# Reading the interface of a minibinder and a DinB-like protein

The starting design is a helical minibinder of 69 residues that rests its fourth helix against the target, a DinB-like domain-containing protein.

Target sequence: MIKKPRYDEYRPYFATYIDLVPDNADVLQVLKDNQQKTFDFFSSLSNEQAMYTYAEGKWTLKEVLGHMIDTERVFSYRAFVFSREDISLPGFDQDTYINSTDYNNRDILDLAGEYKALREATLYLYRSFSHEQLTRSGVASGNLVNVAALVHMTAGHELYHLNLIEERYQQ

Starting design: RPMTPEELKEEIRRILEEADGALKAWMRENGMEDALEKIYEALETDDQHEILNALFKLQNVRERYRAAQ

Computed backbone of the complex, before any changes:
Amino acid sequence: MIKKPRYDEYRPYFATYIDLVPDNADVLQVLKDNQQKTFDFFSSLSNEQAMYTYAEGKWTLKEVLGHMIDTERVFSYRAFVFSREDISLPGFDQDTYINSTDYNNRDILDLAGEYKALREATLYLYRSFSHEQLTRSGVASGNLVNVAALVHMTAGHELYHLNLIEERYQQ
Amino acid sequence: RPMTPEELKEEIRRILEEADGALKAWMRENGMEDALEKIYEALETDDQHEILNALFKLQNVRERYRAAQ
Repeated sequence: MIKKPRYDEYRPYFATYIDLVPDNADVLQVLKDNQQKTFDFFSSLSNEQAMYTYAEGKWTLKEVLGHMIDTERVFSYRAFVFSREDISLPGFDQDTYINSTDYNNRDILDLAGEYKALREATLYLYRSFSHEQLTRSGVASGNLVNVAALVHMTAGHELYHLNLIEERYQQ
Repeated sequence: RPMTPEELKEEIRRILEEADGALKAWMRENGMEDALEKIYEALETDDQHEILNALFKLQNVRERYRAAQ
């Protein structure tokens, strides 16, 4: 079971996501359970329903899923890298990434399939980490973070967006 | 524990005013007005996630600024 890192092992900005994972939870099981939950929700939508936004200027449900995919690619890539070497990686701008592609022109079932495949690969990667690898760290956009933190951030970021969907997109 | 919205805003303000506003001026000169506007919009909200994302955006731009010097 992958333990939550201590607060001194990462910049406090990441606590926003990490603290959403319950302290006694098995984070890999959280990722697996939420894979099914996220997939079931998005795959149940028609393409018209997936274009819903709750206010002007807010993302459609397709863009929310696209952002979750983008972020998991970045977080799992950072975990992959920092498990192997202690270097600095650039950050990413979530708005630039959404605006540089057209998630709205993609079929929601195709996006849900991509999300599911990505999470499966992420779970293989995260299960492979030794205890020693989980303690390794690097710098992302000037912010200290370790592999265990990135695993928890992946789960916590998804939990944040699932809560946002429930609150704002399912009214 | 997560930083509060006000702690995050204070960090954003601190970065925007570094070196007498040099980063802010550089952003305007380099076509990043949209990013700067998004950051100022986040200062007007109490949504921790929006403020946090604005802070990450600003940190990313600051790294580009420092690399360009």

On helix 4, the binder's L52, L55 and F56 cover a largely aromatic patch formed by target Y13, F14, T16 and Y17, while H49 hydrogen-bonds to target Y17 and Y160. Binder E50 pairs with target K58, and binder K57 with target D93 and D95. Farther along, N60 and E63 meet target loops at G91 and S141.

Structures and effects on binding all come from a computer model's assessment of the interface, not from measurement. Each design is compared with the parent sequence, the best one so far. Replacements always refer to the binder.

## 1. What does N60D/E63D do?

Prediction: The pair is strongly deleterious. In the parent sequence, N60 lies against target G91 and E63 against target S141; with aspartate at both positions, the binder cannot be placed reliably. The new charge at 60 or the shorter reach at 63 could be responsible.

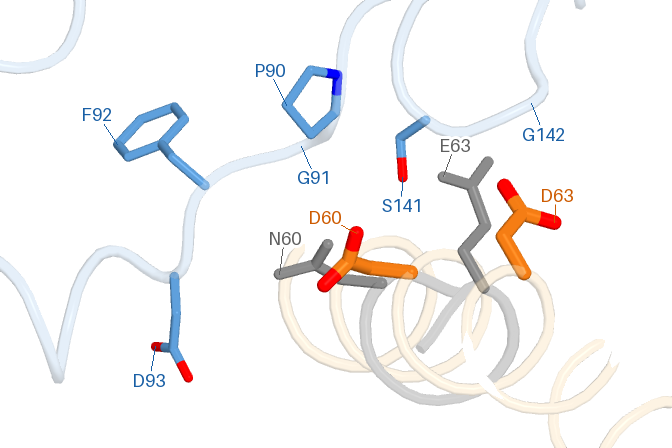
N60D/E63D near target G91, F92 and S141, with old side chains in gray, new ones in orange and target residues in blue. Only one of the repeated predictions is pictured each time, with dashes for its possible hydrogen bonds; some don't hold up in repeat predictions, and the text doesn't count them.

## 2. How does I15M affect binding?

Prediction: The modelled interaction gets stronger, and I15M is carried forward. Neither side chain at this helix 1 position makes lasting contact with the target, although binder N60 gains packing against target F92. The flexible methionine may act indirectly, by adjusting how the binder's helices settle.

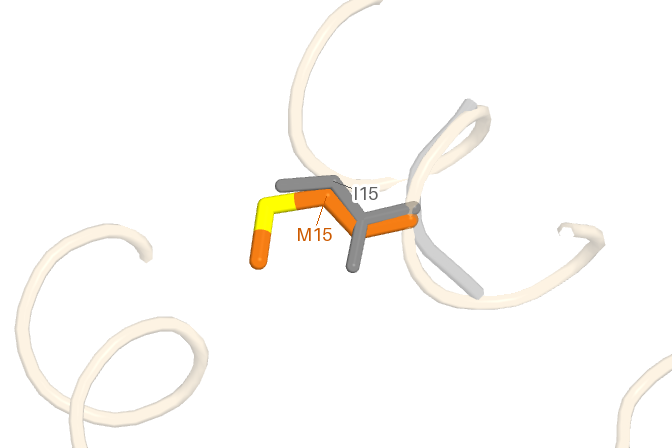
I15M, with no target residue near enough to show.

## 3. What follows from E50A/N60E/E63D?

Prediction: The modelled interaction gets much weaker. No dependable binding position emerges. Alanine cannot keep E50's salt bridge to target K58, while the other replacements alter N60, which touches target F92, and E63, which hydrogen-bonds to target S141 and the G91 backbone. Their effects cannot be separated.

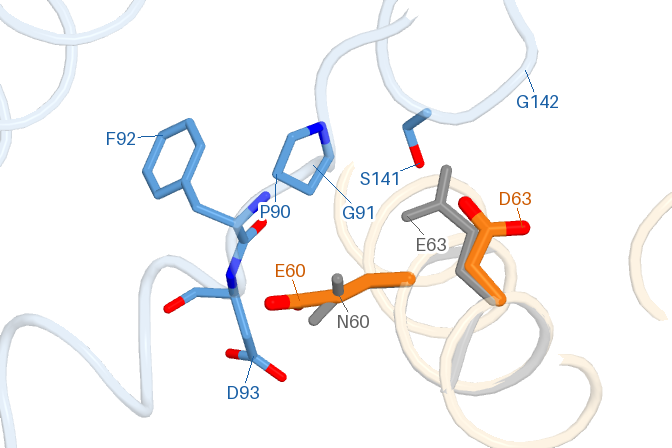
N60E/E63D superimposed on the parent's pose, near target G91, F92 and S141.

## 4. What happens with Q59F?

Prediction: This replacement is expected to be beneficial and joins the parent sequence. Q59 touches target Y13 and hydrogen-bonds to target N143. Phenylalanine gives up that bond but stays against Y13, suggesting that an aromatic partner for the tyrosine is worth more than the polar link.

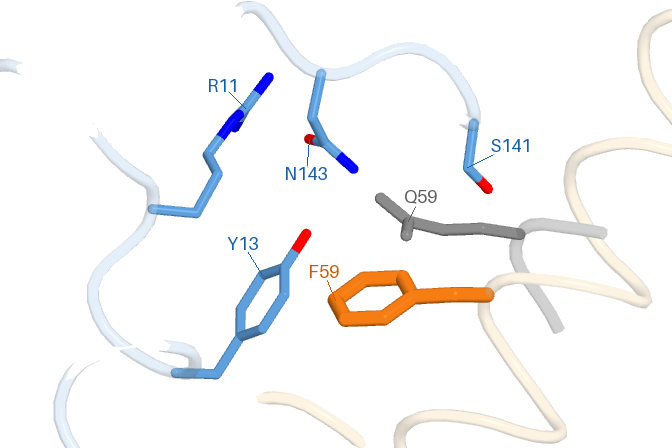
Q59F beside target Y13 and N143.

## 5. How does L52Q fare?

Prediction: The modelled interaction weakens. L52 nestles against target T16 and Y160. Glutamine hydrogen-bonds to both, yet binder L55 loses contact with target Y13, and F56 with target F14. The new bonds apparently do not repay the disturbed hydrophobic packing.

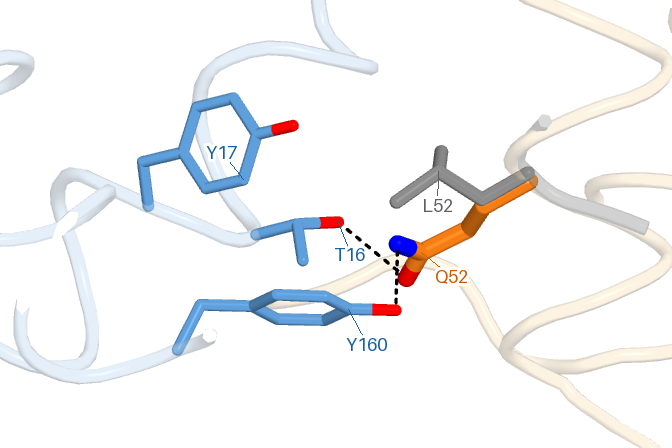
L52Q among target T16, Y17 and Y160.

## 6. What is the effect of E37Q?

Prediction: It is neutral, and the parent sequence stays. Neither glutamate nor glutamine at this helix 3 position engages the target consistently, which may be why removing the charge matters little.

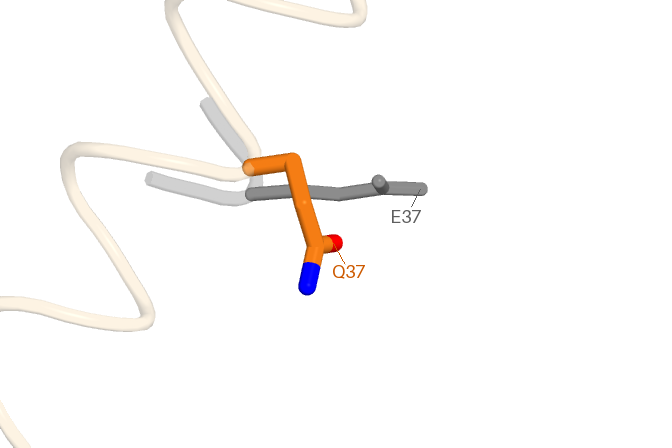
E37Q, with no target residue within drawing range.

## 7. What does L55V/F56L/E63N do?

Prediction: The combination is highly deleterious. In the parent sequence, L55 touches target Y13, F56 spans target Y13, F14 and Y17, and E63 meets target P90 and G91. With all three shortened, the binder's placement becomes uncertain. Poorer coverage of the aromatic patch is one plausible cause.

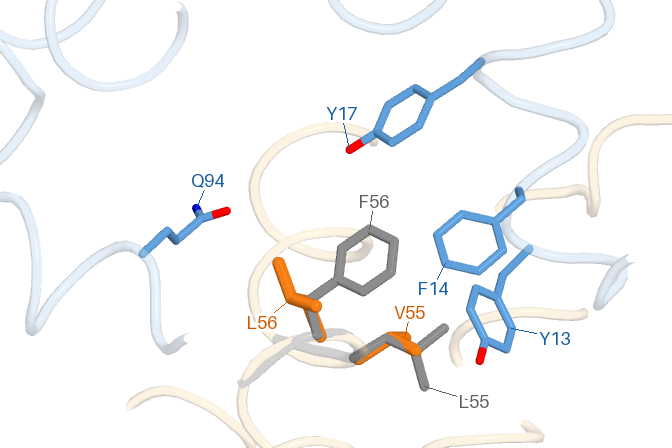
L55V/F56L overlaid on the parent's pose, facing target Y13, F14 and Y17.

## 8. How does P2I/D47S/F56V compare?

Prediction: Modelled binding is far weaker, with no trustworthy arrangement of the complex. The replacements remove the proline beside target T16 and D19, the charge paired with target R168, and the ring covering target Y13, F14 and Y17. Any of these losses could contribute.

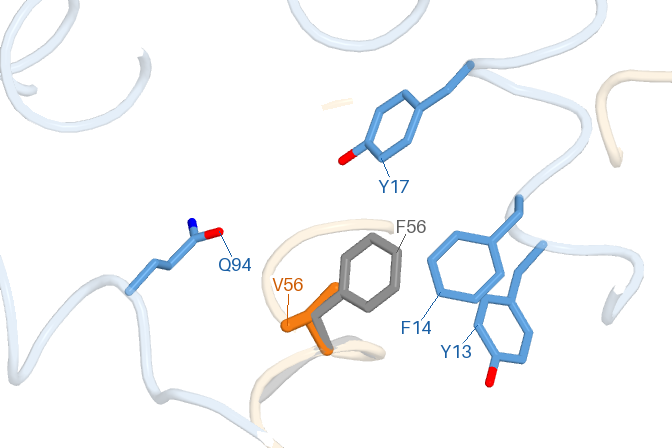
F56V superimposed on the parent's pose, near target Y13, F14 and Y17.

## 9. What happens with H49Y?

Prediction: Tyrosine is strongly deleterious. H49 hydrogen-bonds to target Y160 and rests against Y160 and L164. The larger ring keeps that packing and reaches target E167 and R168, but its hydrogen bond shifts to E167. Binder F56 also loses packing with target F14, and K57 with target D93, so the extra bulk may unseat the helix.

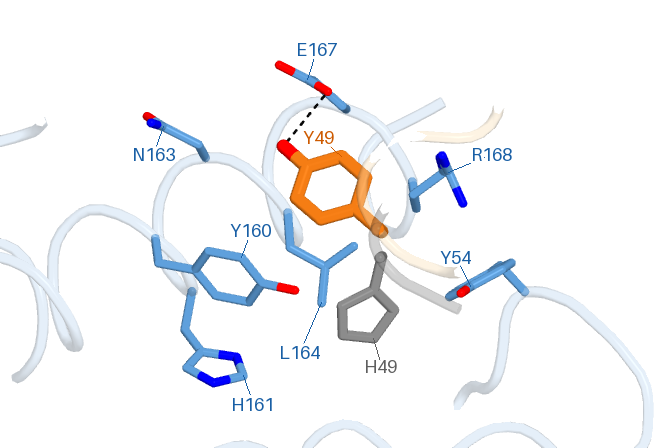
H49Y beside target Y160, L164, E167 and R168.

## 10. What happens with H49I?

Prediction: The modelled interaction gets weaker. Isoleucine lies against target T16, Y17 and Y160, but its side chain cannot make histidine's hydrogen bond. Elsewhere, binder D47 loses its salt bridge to target R168 while K38 gains one to target D95. Position 49 seems to prefer a polar group.

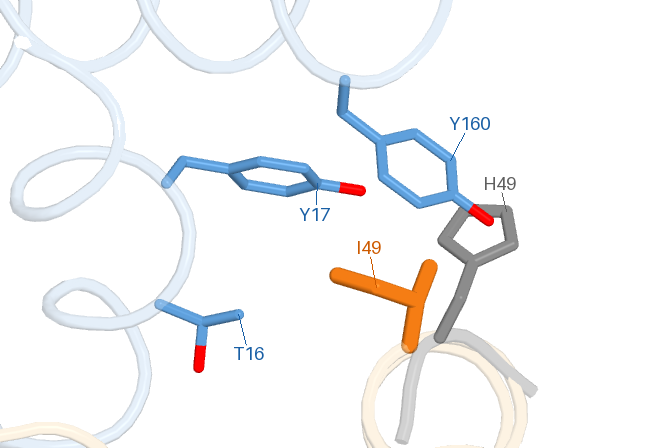
H49I near target T16, Y17 and Y160, with the old binder overlaid on the new pose.

## 11. How does D47L affect binding?

Prediction: It is computed to be severely deleterious. D47, in the loop before helix 4, forms a salt bridge with target R168. Leucine offers no charge, and the binder no longer has a well-defined placement. This single replacement suggests that an acid here helps anchor the binder.

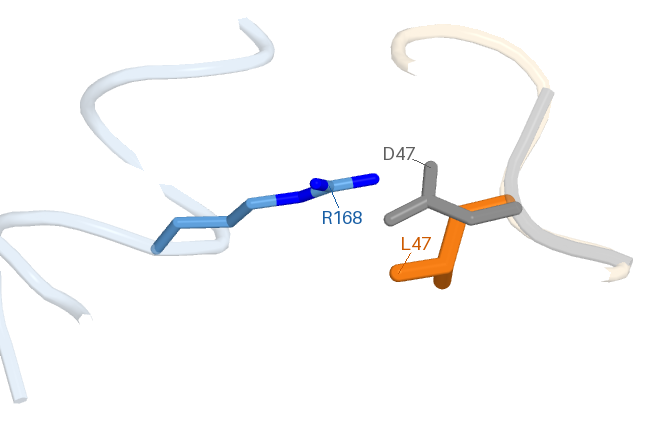
D47L laid over the parent's pose, beside target R168.

## 12. What is the effect of E63Q?

Prediction: The amide weakens the modelled interaction. Like glutamate, it touches target P90 and hydrogen-bonds to the target's G91 backbone, and it adds packing and a hydrogen bond with target S141. These contacts do not explain the decline.

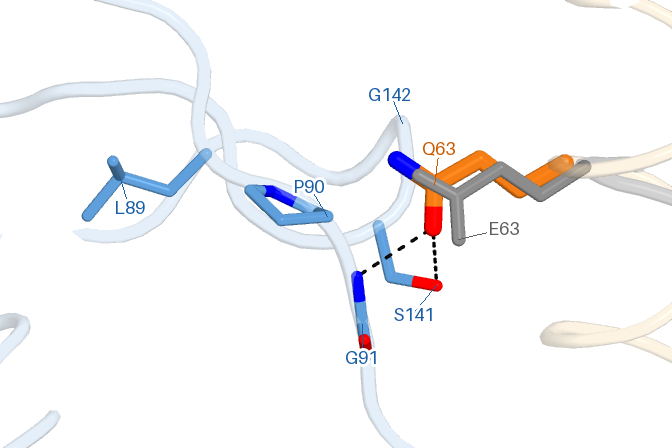
E63Q near target P90, G91 and S141.

## 13. How does H49D/E63D fare?

Prediction: The pair is beneficial, and both replacements are kept. D49 preserves the hydrogen bond to target Y160 and the packing with Y160 and L164. D63 leaves target P90 and G91 for S141. Binder E11 gains a hydrogen bond to target Y13 and K38 a salt bridge to target D95, while N53 loses its bond to target Q94. An acid at 49 may suit the nearby target R168, but neither replacement can be credited alone.

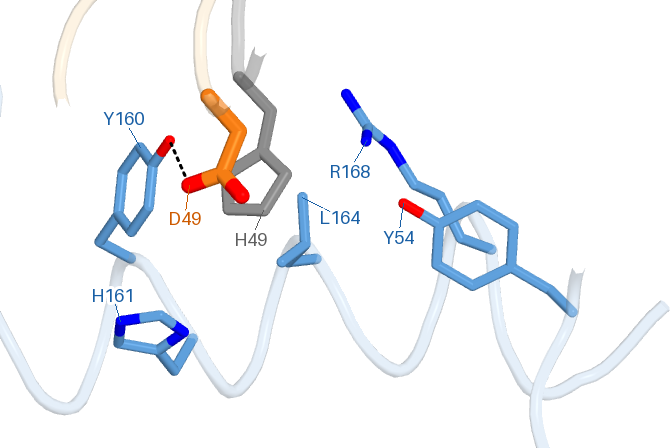
H49D beside target Y160, L164 and R168.

## 14. What follows from R1G/R14E/A19G?

Prediction: The modelled interaction is essentially unchanged, so the parent sequence stays. Binder residue 1 only grazes target Y7, A15 and D19 in either form, and binder positions 14 and 19 have no persistent target contact to lose.

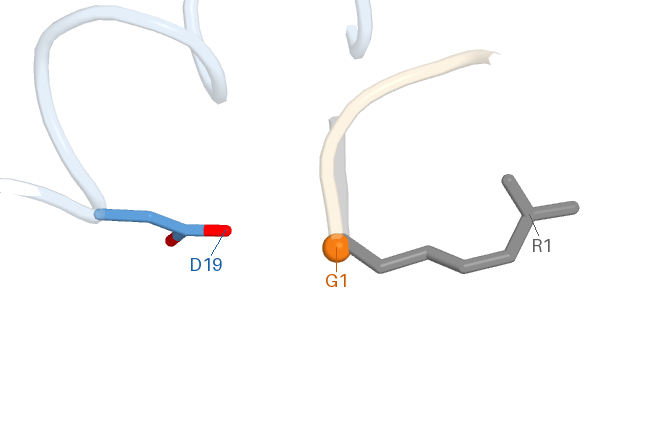
R1G near target D19.

## 15. What does P2Q/E11Y/N60L do?

Prediction: Together they are strongly deleterious. Q2 keeps proline's packing with target T16 but not with A15 or D19, though its backbone bonds to D19. Y11 hydrogen-bonds to target R11 instead of Y13. L60 lacks N60's backbone bond to target S141 and brings a nonpolar group against target D93, and binder K38 loses its salt bridge. The cost may be spread across these sites.

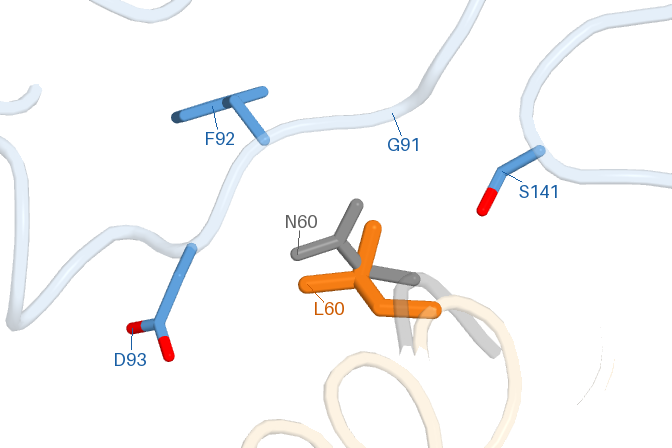
N60L among target G91, F92, D93 and S141.

## 16. How does R1G/L8F compare?

Prediction: This design is neutral and is not adopted. Binder residue 1 remains at the fringe of the interface. F8 reaches target Y13, which L8 does not consistently touch in the parent sequence, but the added contact brings no clear benefit.

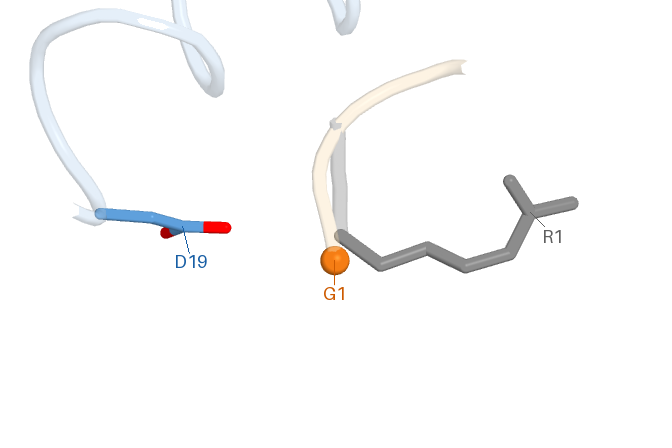
R1G alongside target D19.

## 17. What is the effect of D49I?

Prediction: Modelled binding gets weaker. Isoleucine gives up the hydrogen bond to target Y160 and shifts from target L164 toward T16 and Y17. Binder D47 also loses its salt bridges to target K58 and R168. As in design 10, a nonpolar residue here appears to unsettle neighboring charge pairs.

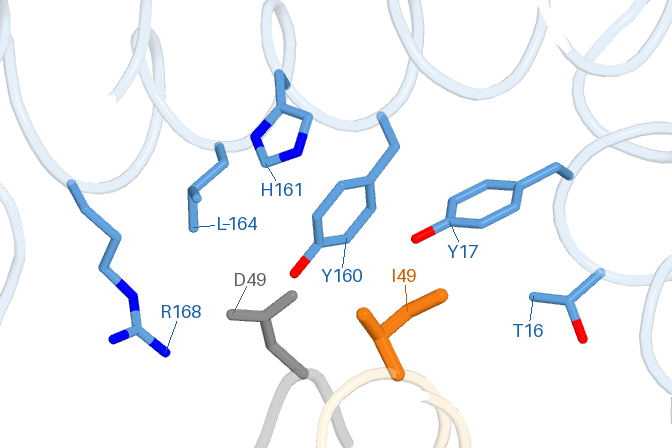
D49I with target T16, Y17, Y160 and R168.

## 18. What happens with P5I/E44K/D47E?

Prediction: The modelled interaction gets stronger, and all three are retained. Binder positions 5 and 44 make no lasting target contact before or after. E47 keeps the salt bridge to target K58 but not the one to R168. Binder Q48 now packs against and hydrogen-bonds to target Y160, while D49 bonds to it through the backbone instead. The longer acid may reposition the start of helix 4, though its effect is not isolated.

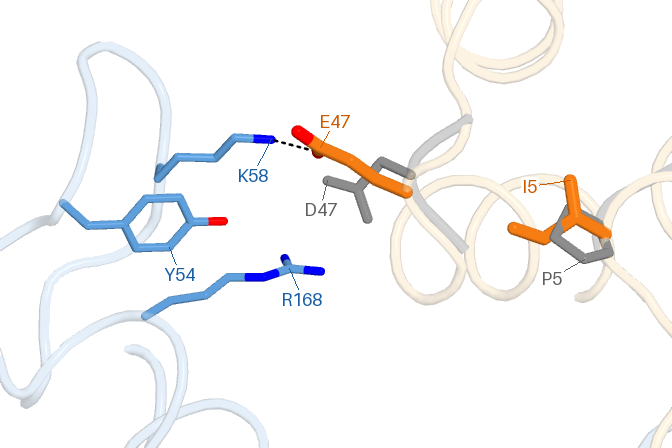
D47E and P5I, shown with target Y54, K58 and R168.

## The best design and what the predictions favor

Design 18 is the best overall, with a predicted interaction much stronger than that of the start. It carries P5I/I15M/E44K/D47E/H49D/Q59F/E63D.

Final sequence: RPMTIEELKEEIRRMLEEADGALKAWMRENGMEDALEKIYEALKTDEQDEILNALFKLFNVRDRYRAAQ

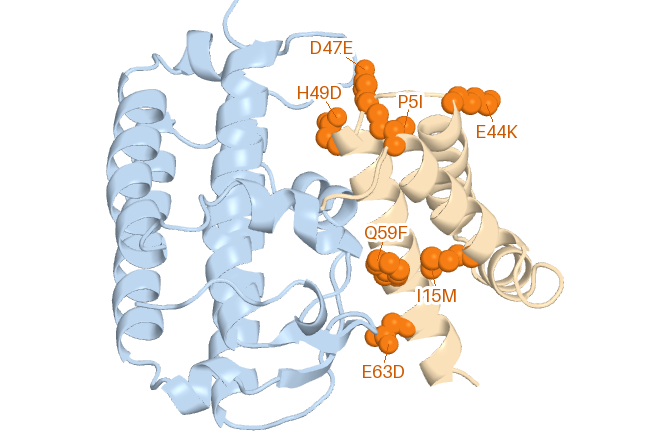
The final complex, with the target in pale blue, the binder in pale orange and side chains that differ from the start as orange spheres.

The predictions favor a binder whose helix 4 presents large hydrophobic side chains to the target's aromatic patch: L52 against T16, L55 and F59 against Y13, and F56 against F14 and Y17. Complementary charges surround this center. Binder E47 and E50 pair with target K58, binder D49 with target R168, and binder K38 and K57 with the target's acidic D93/D95 region.

Position 49 does best with a compact polar residue that can hydrogen-bond to target Y160. At the other end, the predictions favor keeping N60 against target G91, F92 and S141. Every design replacing it fares much worse, although each includes other replacements. Position 63 accepts either acid in a suitable background.

The replacements to avoid are glutamine at 52 or 63, leucine at 47, and tyrosine or isoleucine at 49. Shrinking F56 also looks risky, on evidence from combined replacements only. Extra contacts alone do not ensure stronger predicted binding, particularly when they come at the expense of the aromatic packing or the surrounding salt bridges.